This lesson follows a nanobody of 113 residues against a thioesterase domain-containing protein from unclassified Betaproteobacteria; the sequence used may be one domain of it. No binding was measured: the structures and the outcomes alike are what a structure prediction model computes.

The target's sequence: MQLKPLPGAQEFSWPIRVYYQHTDAGGMVFHGKYLDFMEAARAEMLQSLGFDLGEMMRRDRVIFVVHTLQITYHKPALLNDLLAVTARTVEVRRARLVMEQQVRRDEEILVSAGLTLACLQGETRQPIAVPRALATKLQEQT

The starting nanobody: DVQLVESGGGLVQPGGSLRLSCAASESNFSSFSMAWYRQGPGEQRELVAVIFRKGETLYADSVKGRFTISRDNAKNMVYLLMSNLRPEDTAVYYCNRGGLGPWGQGTQVTVSS

Co-folded model of the target and the binder:
């Protein structure tokens, strides 16, 4: 899947510089670190839409957790790479978000993932609707 | 919706300097990381620099050492100081919060003798 190159309904992209703490002795990013990069990109995407995860937990008692994840490691990210970590909403369901994310170096896709997030009530951990204001903003991006 | 207005572009000779400004209408501006992007003729839009919410910065390799991003949270402004400009820096420059939502019209920078 390729990013849209033009303005408009575009995919969110978050830059991450690979530092020494992200890598093994060979200078390659640990496979689990990509999950951290993708989570950061999702949090920043929500913040760019005006939704602070901390406030959502305190005020709305809403959390998001990864329900499913399919990830493919095509090529390694290396020390000092400048990565673009994308996040695209594929579908907004009542209590779930379906998303696609990629980790790129320039035009090269290094890691790709499809995932679903479950929207849960923070105390009971029961499924709860995605807040309406957020769902509306995400649907505008699909 | 947030409105972002870029300004400060112009025609400059190689080796020259320009300072771009991005005015944001968002009342909670200090809560956002902000970035400059550019798009040259026939090219895809590319990241130039980021200033994170807490003030850390990140630069594309092509501009590191020549460009400086900064912010003034009290004025809801982001700046890009461009020094030692080269013809390949010619592009429309945009500010944004990670590529979502509407982009502004941008500000043209042309580096030519």
């Amino acid at each position: 899947m390729q990013l849209k190159p033009l303005p408009g309904a575009q995919e969110f992209s978050w830059p991450i510089r690979v530092y020494y703490q992200h890598t093994d002795a060979g200078g390659m990013v640990f496979h689990g670190k990509y999950l951290d990069f993708m989570e950061a990109a999702r949090a920043e995407m929500l913040q760019s839409l005006g939704f602070d995860l901390g406030e959502m937990m305190r005020r709305d008692r809403v959390i998001f957790v990864v329900h499913t994840l399919q990830i493919t490691y095509h090529k390694p990210a290396l020390l000092n790479d400048l990565l673009a970590v994308t996040a695209r909403t594929v579908e907004v369901r009542r209590a779930r978000l379906v998303m696609e994310q990629q980790v790129r170096r320039d035009e090269e896709i290094l890691v790709s993932a499809g995932l679903t997030l479950a929207c849960l009530q923070g105390e009971t951990r029961q499924p709860i609707a995605v807040p309406r204001a957020l769902a509306t903003k995400l649907q505008e991006q699909t | 919706d947030v409105q972002l207005v870029e300004s400060g572009g112009g025609l400059v000779q190689p080796g020259g300097s320009l300072r771009l400004s991005c005015a944001a209408s968002e009342s909670n501006f200090s809560s956002f990381s902000m970035a400059w992007y550019r798009q040259g003729p026939g090219e895809q839009r590319e990241l130039v620099a980021v200033i994170f919410r807490k003030g850390e910065t990140l630069y594309a390799d092509s501009v590191k050492g020549r460009f400086t991003i900064s912010r003034d949270n009290a004025k809801n402004m982001v700046y890009l100081l461009m020094s030692n400009l080269r013809p390949e820096d010619t592009a429309v420059y945009y500010c944004n919060r990670g590529g979502l939502g509407p982009w502004g019209q941008g500000t043209q920078v042309t580096v030519s003798s």

In the modelled complex, the nanobody sits on a target strand running from F12 to R17 and on a helix that includes E44, Q47, S48 and L49. From its CDR1, S31 makes a backbone H-bond to the target's Q47, F32 packs on Q47 and S48, and S33 packs on W14. From CDR2, V50 and L58 pack on P15, F52 packs on W14, and R53 forms a salt bridge with E44. From CDR3, the R97 side chain H-bonds to the backbone of S48, G98 pairs backbone to backbone with S13, and L100 packs on F12 and L49. The framework adds L47 against P15 and a salt bridge from D61 to R17.

### V50W and G98D

What happens when CDR2 takes a large aromatic residue and CDR3 an acidic one? V50 packs on the target's P15, while G98 shares a backbone-backbone H-bond with S13.

The variant is far inferior by the score, so the working design stays as it is. The model settles on no reliable placement, which leaves the new contacts unreadable. One possible reason is that D98 brings a charge close to the nonpolar F12 and W14, but the two changes are not separated.

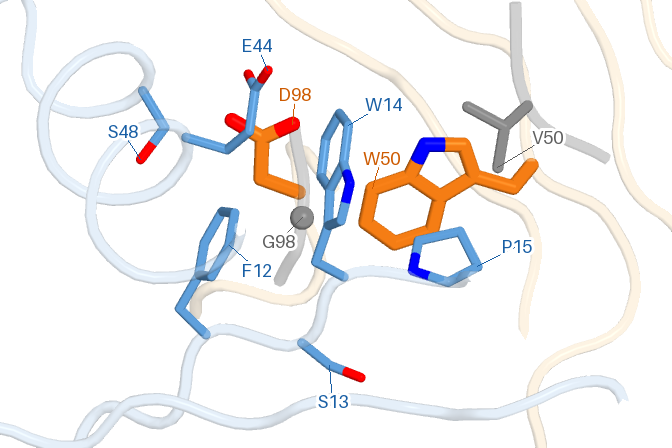
Close-up of G98D and V50W, with the old side chains gray, the new ones orange, and the target's F12, S13, W14, P15, E44 and S48 blue. Here and below, any dashes link polar atoms that lie close in one sampled model; the text goes by what most predictions agree on, which may be fewer bonds.

### F32Y and G101R

Can a hydroxyl in CDR1 and a long basic side chain late in CDR3 alter the fit? F32 packs on the target's Q47 and S48; G101 has no steady contact with the target.

By the model, this variant is more likely to bind, and both changes are carried forward. Y32 now packs on S48 alone. The R101 side chain H-bonds to the backbone of E140, Q141 and T142, and the residue also packs on Q141 and makes a backbone H-bond to it. Nearby, F52 gains packing on P15, L100 on S48, and framework Q44 on E107. The new polar contacts of R101 probably help, though F32Y arrives with it and may share the credit.

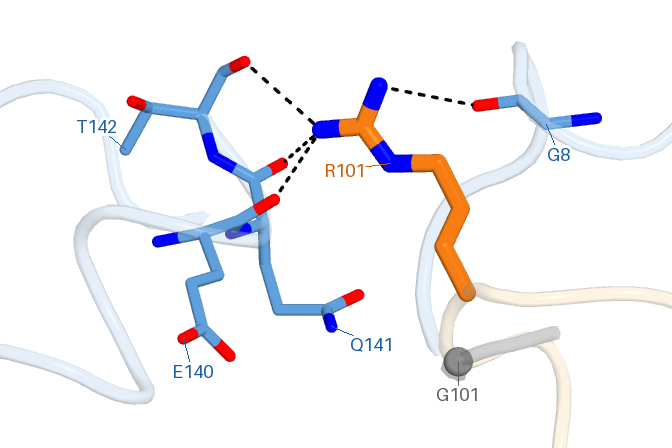
Close-up of G101R, with the target's G8, E140, Q141 and T142 drawn.

### S31V and R53N

What if CDR1 loses a small hydroxyl and CDR2 loses a charge? S31 only grazes the target's Q47 in the working design. R53 forms a salt bridge with E44 and packs on Q47.

The model computes a large predicted loss, and neither change is kept. V31 makes a backbone H-bond to Q47, and Y32 picks up packing on G50, yet N53 has just a marginal contact with Q47. Asparagine is neutral and cannot replace the salt bridge to E44, which is the likely reason, although S31V is not tested apart from it.

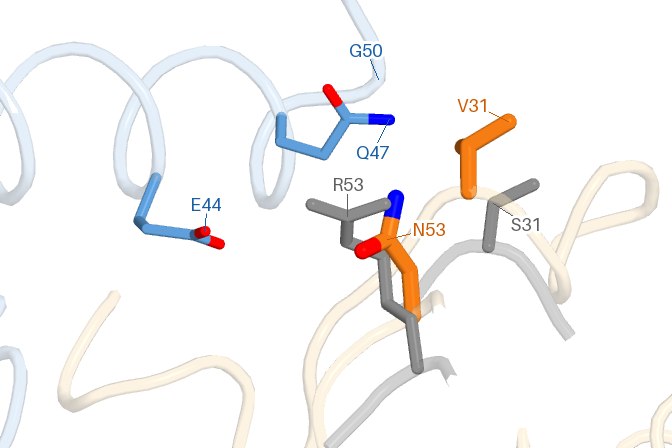
Close-up of R53N and S31V, with the target's E44, Q47 and G50 drawn.

### Y32K and R53T

Would a positive charge at 32 make up for removing the one at 53? Y32 in CDR1 packs on the target's S48, and R53 in CDR2 holds E44 in a salt bridge while packing on Q47.

Much less likely to bind, by the model, this variant is set aside. Its placement is too uncertain for K32 or T53 to be assigned contacts. Threonine carries no charge to pair with E44, and K32 apparently does not compensate; how much each change costs remains unknown.

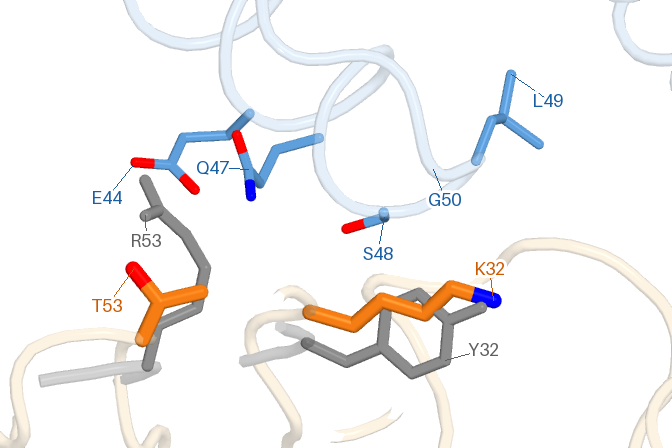
Close-up of Y32K and R53T, with the target's E44, Q47, S48, L49 and G50 drawn.

### V50S

How does CDR2 fare when a nonpolar side chain becomes a small polar one, with nothing else altered? V50 packs on the target's P15.

The variant is superior by the score, and S50 joins the working design. This change stands alone, so the predicted gain belongs to it. Yet S50 has only a slight contact with P15, less than valine had. The listed contacts do not explain the improvement.

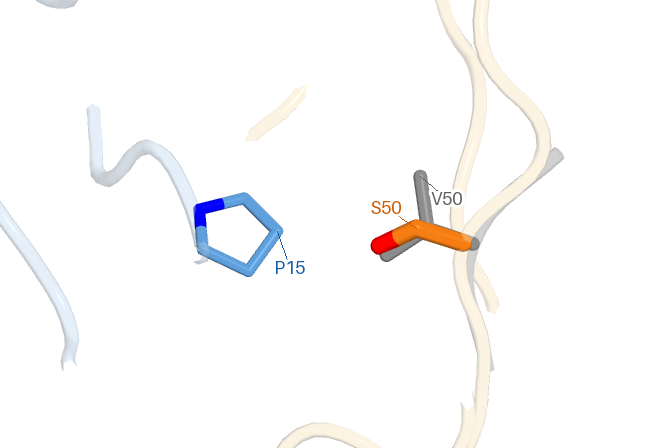
Close-up of V50S, with the target's P15 drawn.

### S33L and R97G

What follows from enlarging a CDR1 residue while stripping a CDR3 side chain? S33 packs on the target's W14, and the R97 side chain H-bonds to the backbone of S48.

The result is a large predicted loss, and the working design is unchanged. No trustworthy pose emerges, so what L33 touches cannot be said. Glycine has no side chain with which to keep the H-bond to S48, a plausible cause, but the larger L33 could also contribute.

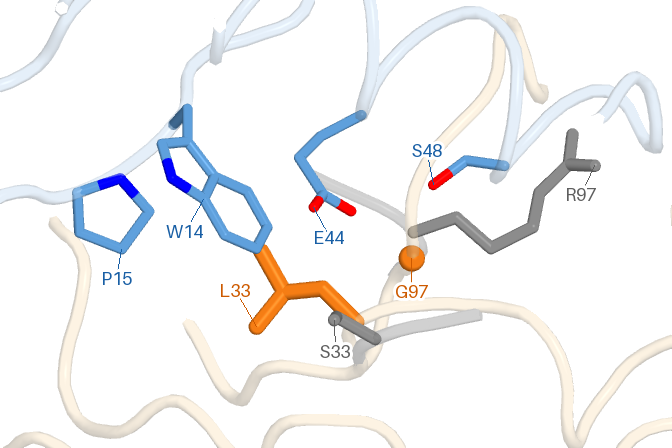
Close-up of S33L and R97G, the variant laid onto the earlier design's pose, with the target's W14, P15, E44 and S48 drawn.

### Y32Q and L100N

Can amides stand in for an aromatic residue in CDR1 and a nonpolar one in CDR3? Y32 packs on the target's S48. L100 packs on F12, S48, L49 and Q141.

By the score the variant is far inferior, and both changes are dropped. The model is unsure how this nanobody would sit, so neither new residue has dependable contacts. Polar N100 is probably a poor match for nonpolar F12 and L49, though Y32Q changes at the same time.

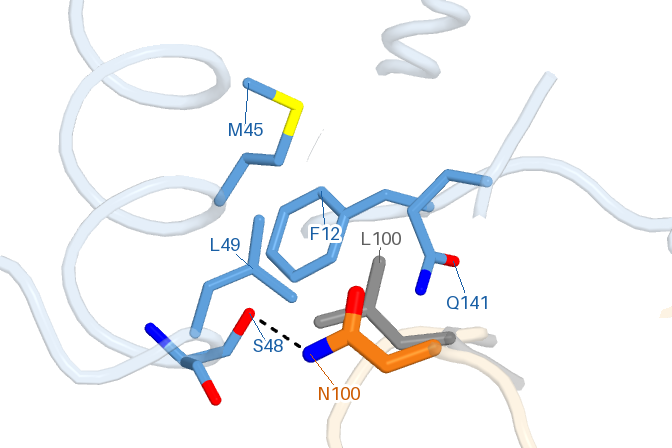
Close-up of L100N, with the target's F12, M45, S48, L49 and Q141 drawn.

### R53S and L58E

What if CDR2 gives up a positive charge at one position and gains a negative one at another? R53 forms the salt bridge with the target's E44 and packs on Q47; L58 packs on P15 and L82.

This variant is much less likely to bind, by the model, and is not kept. Its pose is not resolved with confidence. A charged E58 would suit nonpolar P15 and L82 badly, and S53 cannot form the salt bridge; either could underlie the loss.

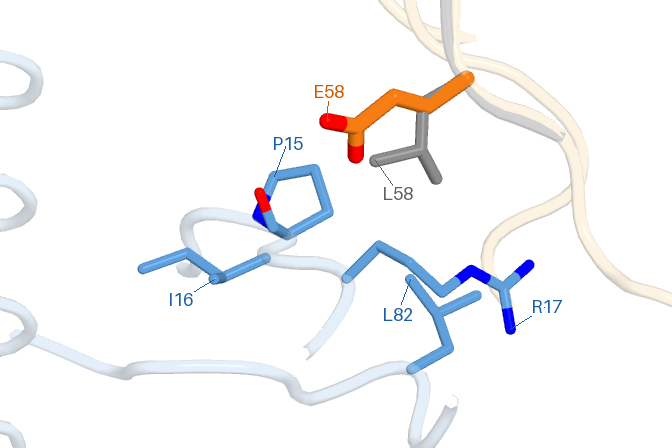
Close-up of L58E, the variant laid onto the earlier design's pose, with the target's P15, I16, R17 and L82 drawn.

### G98R

What does a long, positively charged side chain do at 98 when it is the only change? G98, in CDR3, makes a backbone-backbone H-bond with the target's S13.

A large predicted loss follows, and G98 stays. Here the effect is isolated: arginine itself is responsible. The model offers no dependable pose to show whether the H-bond survives. The likely problem is a charge placed near the aromatic F12 and W14.

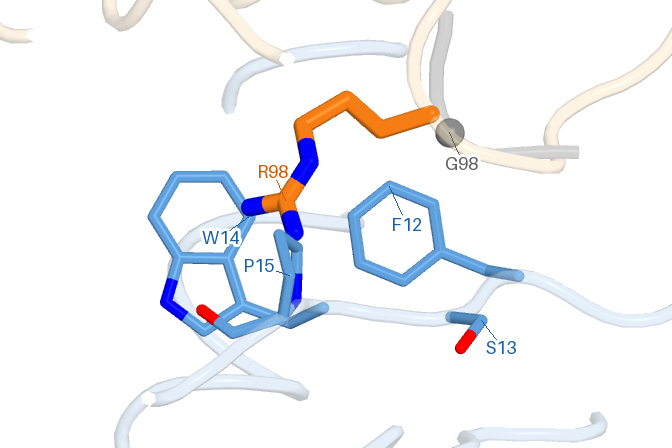
Close-up of G98R, the variant laid onto the earlier design's pose, with the target's F12, S13, W14 and P15 drawn.

### F52L and R97G

Is a nonpolar side chain enough at 52, or does the ring matter, when R97 is also cut back to glycine? F52 in CDR2 packs on the target's W14 and P15, and the R97 side chain in CDR3 H-bonds to the backbone of S48.

The variant is far inferior by the score and goes no further. With the placement left unsettled, L52 has no contacts to report. Losing the R97 side chain, and with it that H-bond, may account for the drop. The question about the ring stays open, because F52L is not tried alone.

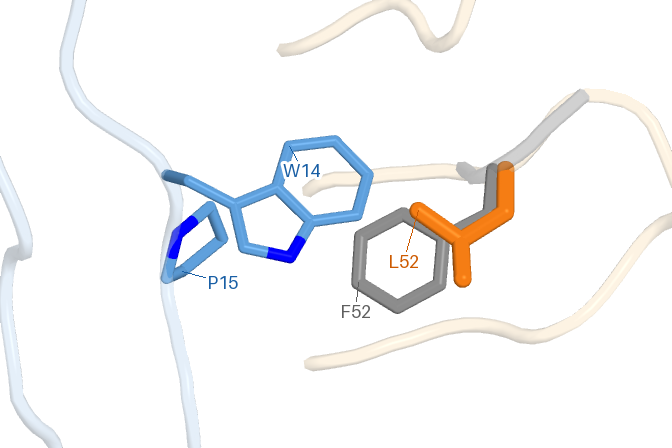
Close-up of F52L, the variant laid onto the earlier design's pose, with the target's W14 and P15 drawn.

### G99L and R101K

Will lysine serve where arginine does, with a leucine added two positions earlier in CDR3? G99 lies at the edge of contact with the target's A9 and E11. The R101 side chain H-bonds to the backbone of E140, and the residue packs on Q141 and makes a backbone H-bond to it.

The model makes this variant much less likely to bind, so G99 and R101 remain. L99 packs on S13. K101 keeps the backbone H-bond to Q141 but loses the packing and the side-chain H-bond. Both side chains are positive, so charge alone probably does not account for what R101 does; L99 may also do harm.

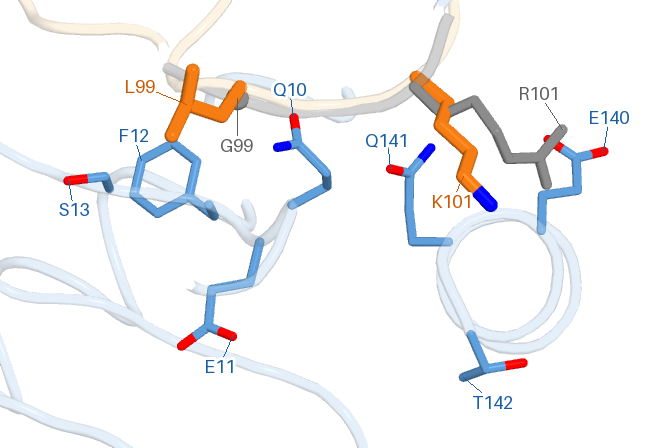
Close-up of R101K and G99L, with the target's Q10, E11, F12, S13, E140, Q141 and T142 drawn.

### L100F and R101K

What if lysine at 101 comes instead with a larger nonpolar neighbour? L100 packs on the target's F12, S48, L49 and Q141, while R101 has its H-bonds to E140 and Q141 and its packing on Q141.

Again there is a large predicted loss, and the working design holds. No pose is firm enough to place F100 or K101. Phenylalanine is nonpolar like leucine, so its greater size might be the trouble, but R101K could equally be the cause.

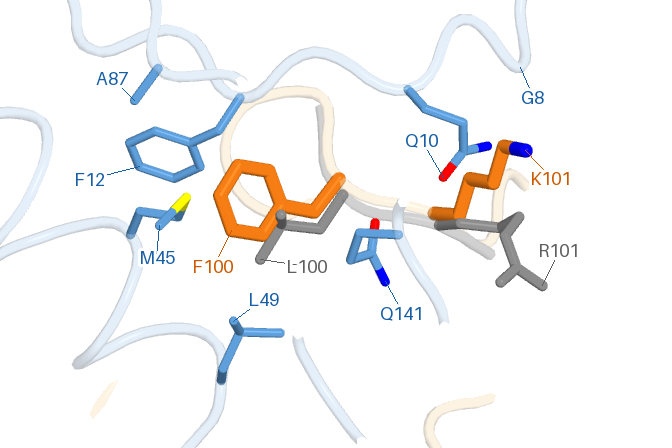
Close-up of L100F and R101K, the variant laid onto the earlier design's pose, with the target's G8, Q10, F12, M45, L49, A87 and Q141 drawn.

### Y32F and R101P

What becomes of the design when 32 returns to phenylalanine and 101 becomes proline? Y32 packs on the target's S48. R101 H-bonds to E140 and Q141 and packs on Q141.

Far inferior by the score, the variant is discarded. The model cannot place it reliably. Proline has no polar side chain to replace arginine's H-bond to the backbone of E140, which probably matters. The part played by Y32F cannot be told apart.

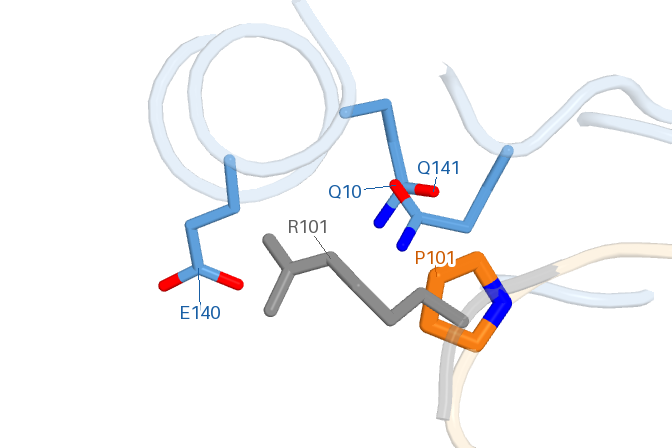
Close-up of R101P, with the target's Q10, E140 and Q141 drawn.

### S50D and G99A

Do two small substitutions matter where contact is already thin? S50 in CDR2 meets the target's P15 only lightly, and G99 in CDR3 has a similarly faint contact with A9 and E11.

They do, by the model: the variant is much less likely to bind, and the working design keeps S50 and G99. Its pose is not dependable. The old residues have little contact to lose, so contacts do not explain the size of the drop. The charge on D50 is one candidate, the added methyl of A99 another.

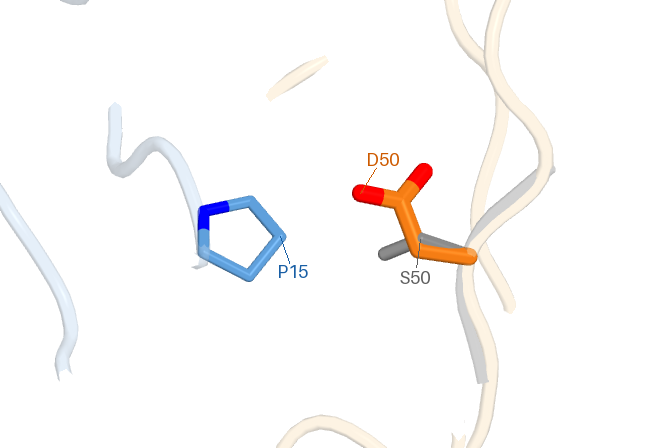
Close-up of S50D, the variant laid onto the earlier design's pose, with the target's P15 drawn.

### S50D and R97Y

How does aspartate at 50 behave alongside an aromatic residue at 97? S50 has its light contact with the target's P15, and the R97 side chain H-bonds to the backbone of S48.

This is a predicted loss, plain rather than large, and neither change is kept. The nanobody takes up a different pose, in which D50 comes just within reach of H74 and Y97 packs on E100 and G114. Tyrosine lacks arginine's charge and may not hold the original site, but with the whole pose altered, no single contact explains the result.

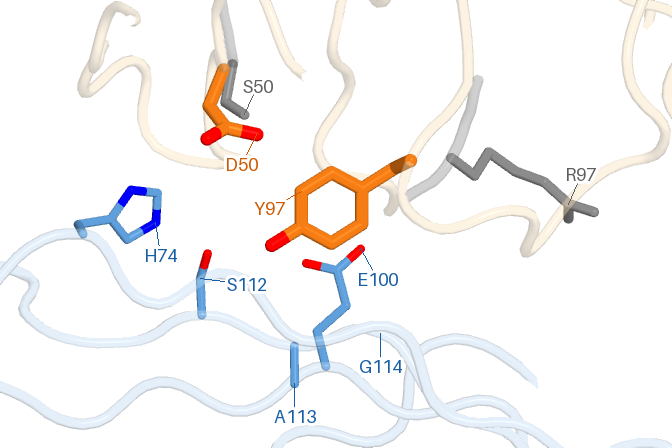
Close-up of R97Y and S50D, the old binder laid onto the new pose, with the target's H74, E100, S112, A113 and G114 drawn.

### S31N and G98F

What does an aromatic side chain do at 98, with an amide placed at 31? S31 in CDR1 makes a backbone H-bond to the target's Q47; G98 in CDR3 makes its backbone-backbone H-bond with S13.

The variant is superior by the score, and N31 and F98 enter the working design. Both backbone H-bonds persist. F98 also packs on F12, W14 and P15, while Y59 loses its backbone H-bond to R17. A nonpolar aromatic residue suits that patch, a probable reason for the gain, though S31N may contribute.

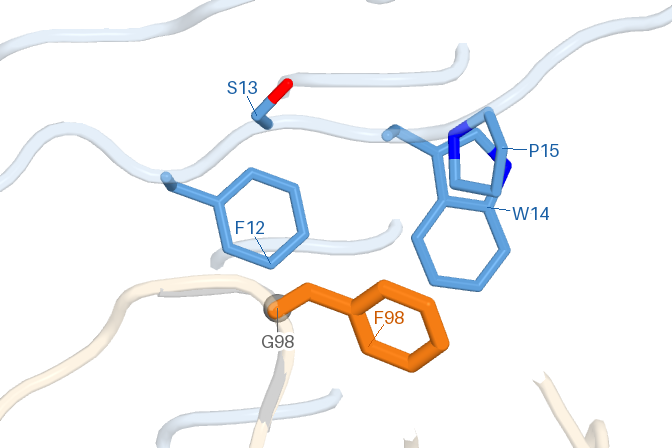
Close-up of G98F, with the target's F12, S13, W14 and P15 drawn.

### Y32S and F98G

What if 98 goes back to glycine while 32 shrinks to serine? Y32 packs on the target's S48. F98 packs on F12, W14 and P15 and keeps the backbone pairing with S13.

The model gives a predicted loss, again plain rather than large, and Y32 and F98 stay. S32 has only a faint contact with S48, and G98 retains just the backbone H-bond. Elsewhere, the N28 side chain H-bonds to the backbone of Q47, Y59 regains its backbone H-bond to R17, and D1 is no longer near the like-charged E140. These do not make up for the loss, perhaps because so much nonpolar packing is gone, but the two changes remain entangled.

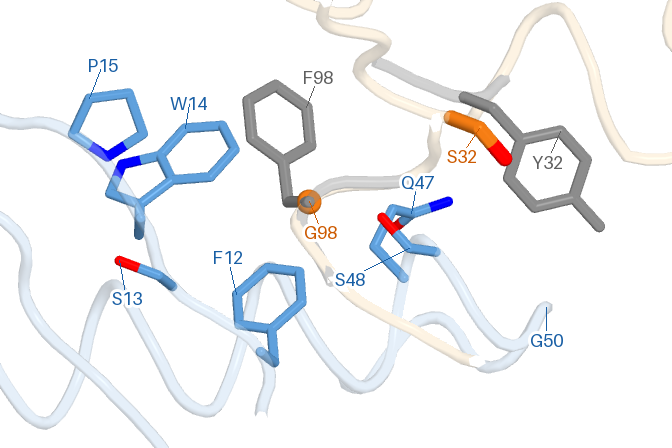
Close-up of F98G and Y32S, with the target's F12, S13, W14, P15, Q47, S48 and G50 drawn.

### The design that results

The best design carries S31N, F32Y, V50S, G98F and G101R. By the score it is far superior to the start, and its modelled interface is confident.

Its sequence: DVQLVESGGGLVQPGGSLRLSCAASESNFSNYSMAWYRQGPGEQRELVASIFRKGETLYADSVKGRFTISRDNAKNMVYLLMSNLRPEDTAVYYCNRFGLRPWGQGTQVTVSS

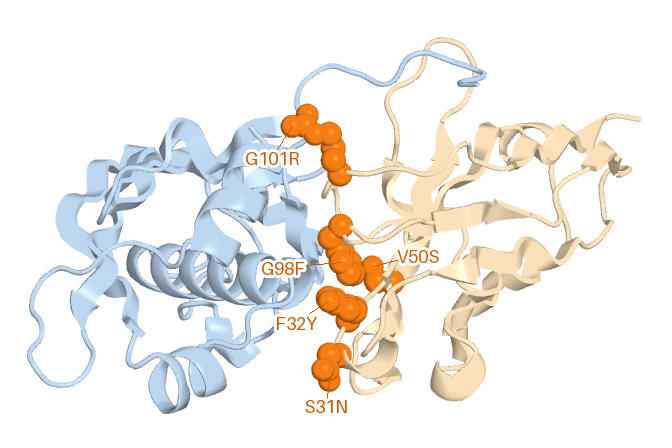
The whole final complex, with the target pale blue, the binder pale orange, and the side chains that differ from the start shown as orange spheres.

### What this target wants from a binder

The predictions favor a binder that covers the target's F12, W14 and P15 with nonpolar side chains. F52, L58, F98 and L100 do this in the final design. At 98 a charge looks unwelcome: arginine fails on its own, and aspartate fails in company. Phenylalanine appears in the better design, though never tested alone. Polar or charged replacements at 100 and 58 also coincide with large losses, as does the larger F100, always with a second change present.

Around the nonpolar patch, the predictions favor arginine at three positions. R53 pairs with the target's E44, and every neutral replacement comes with a large loss. The R97 side chain reaches the backbone of S48, and neither glycine nor tyrosine does well there. R101 reaches the backbone of E140, Q141 and T142; lysine and proline both accompany large losses. None of these replacements is tried alone, so the advice to keep the arginines is strong but not proven, even within the model.

At 50, small and polar is the safest reading: serine alone brings a gain, while tryptophan and aspartate appear only in variants that lose. At 32, tyrosine is the residue to keep for now, since lysine, glutamine, serine and a return to phenylalanine all coincide with losses, each alongside another change.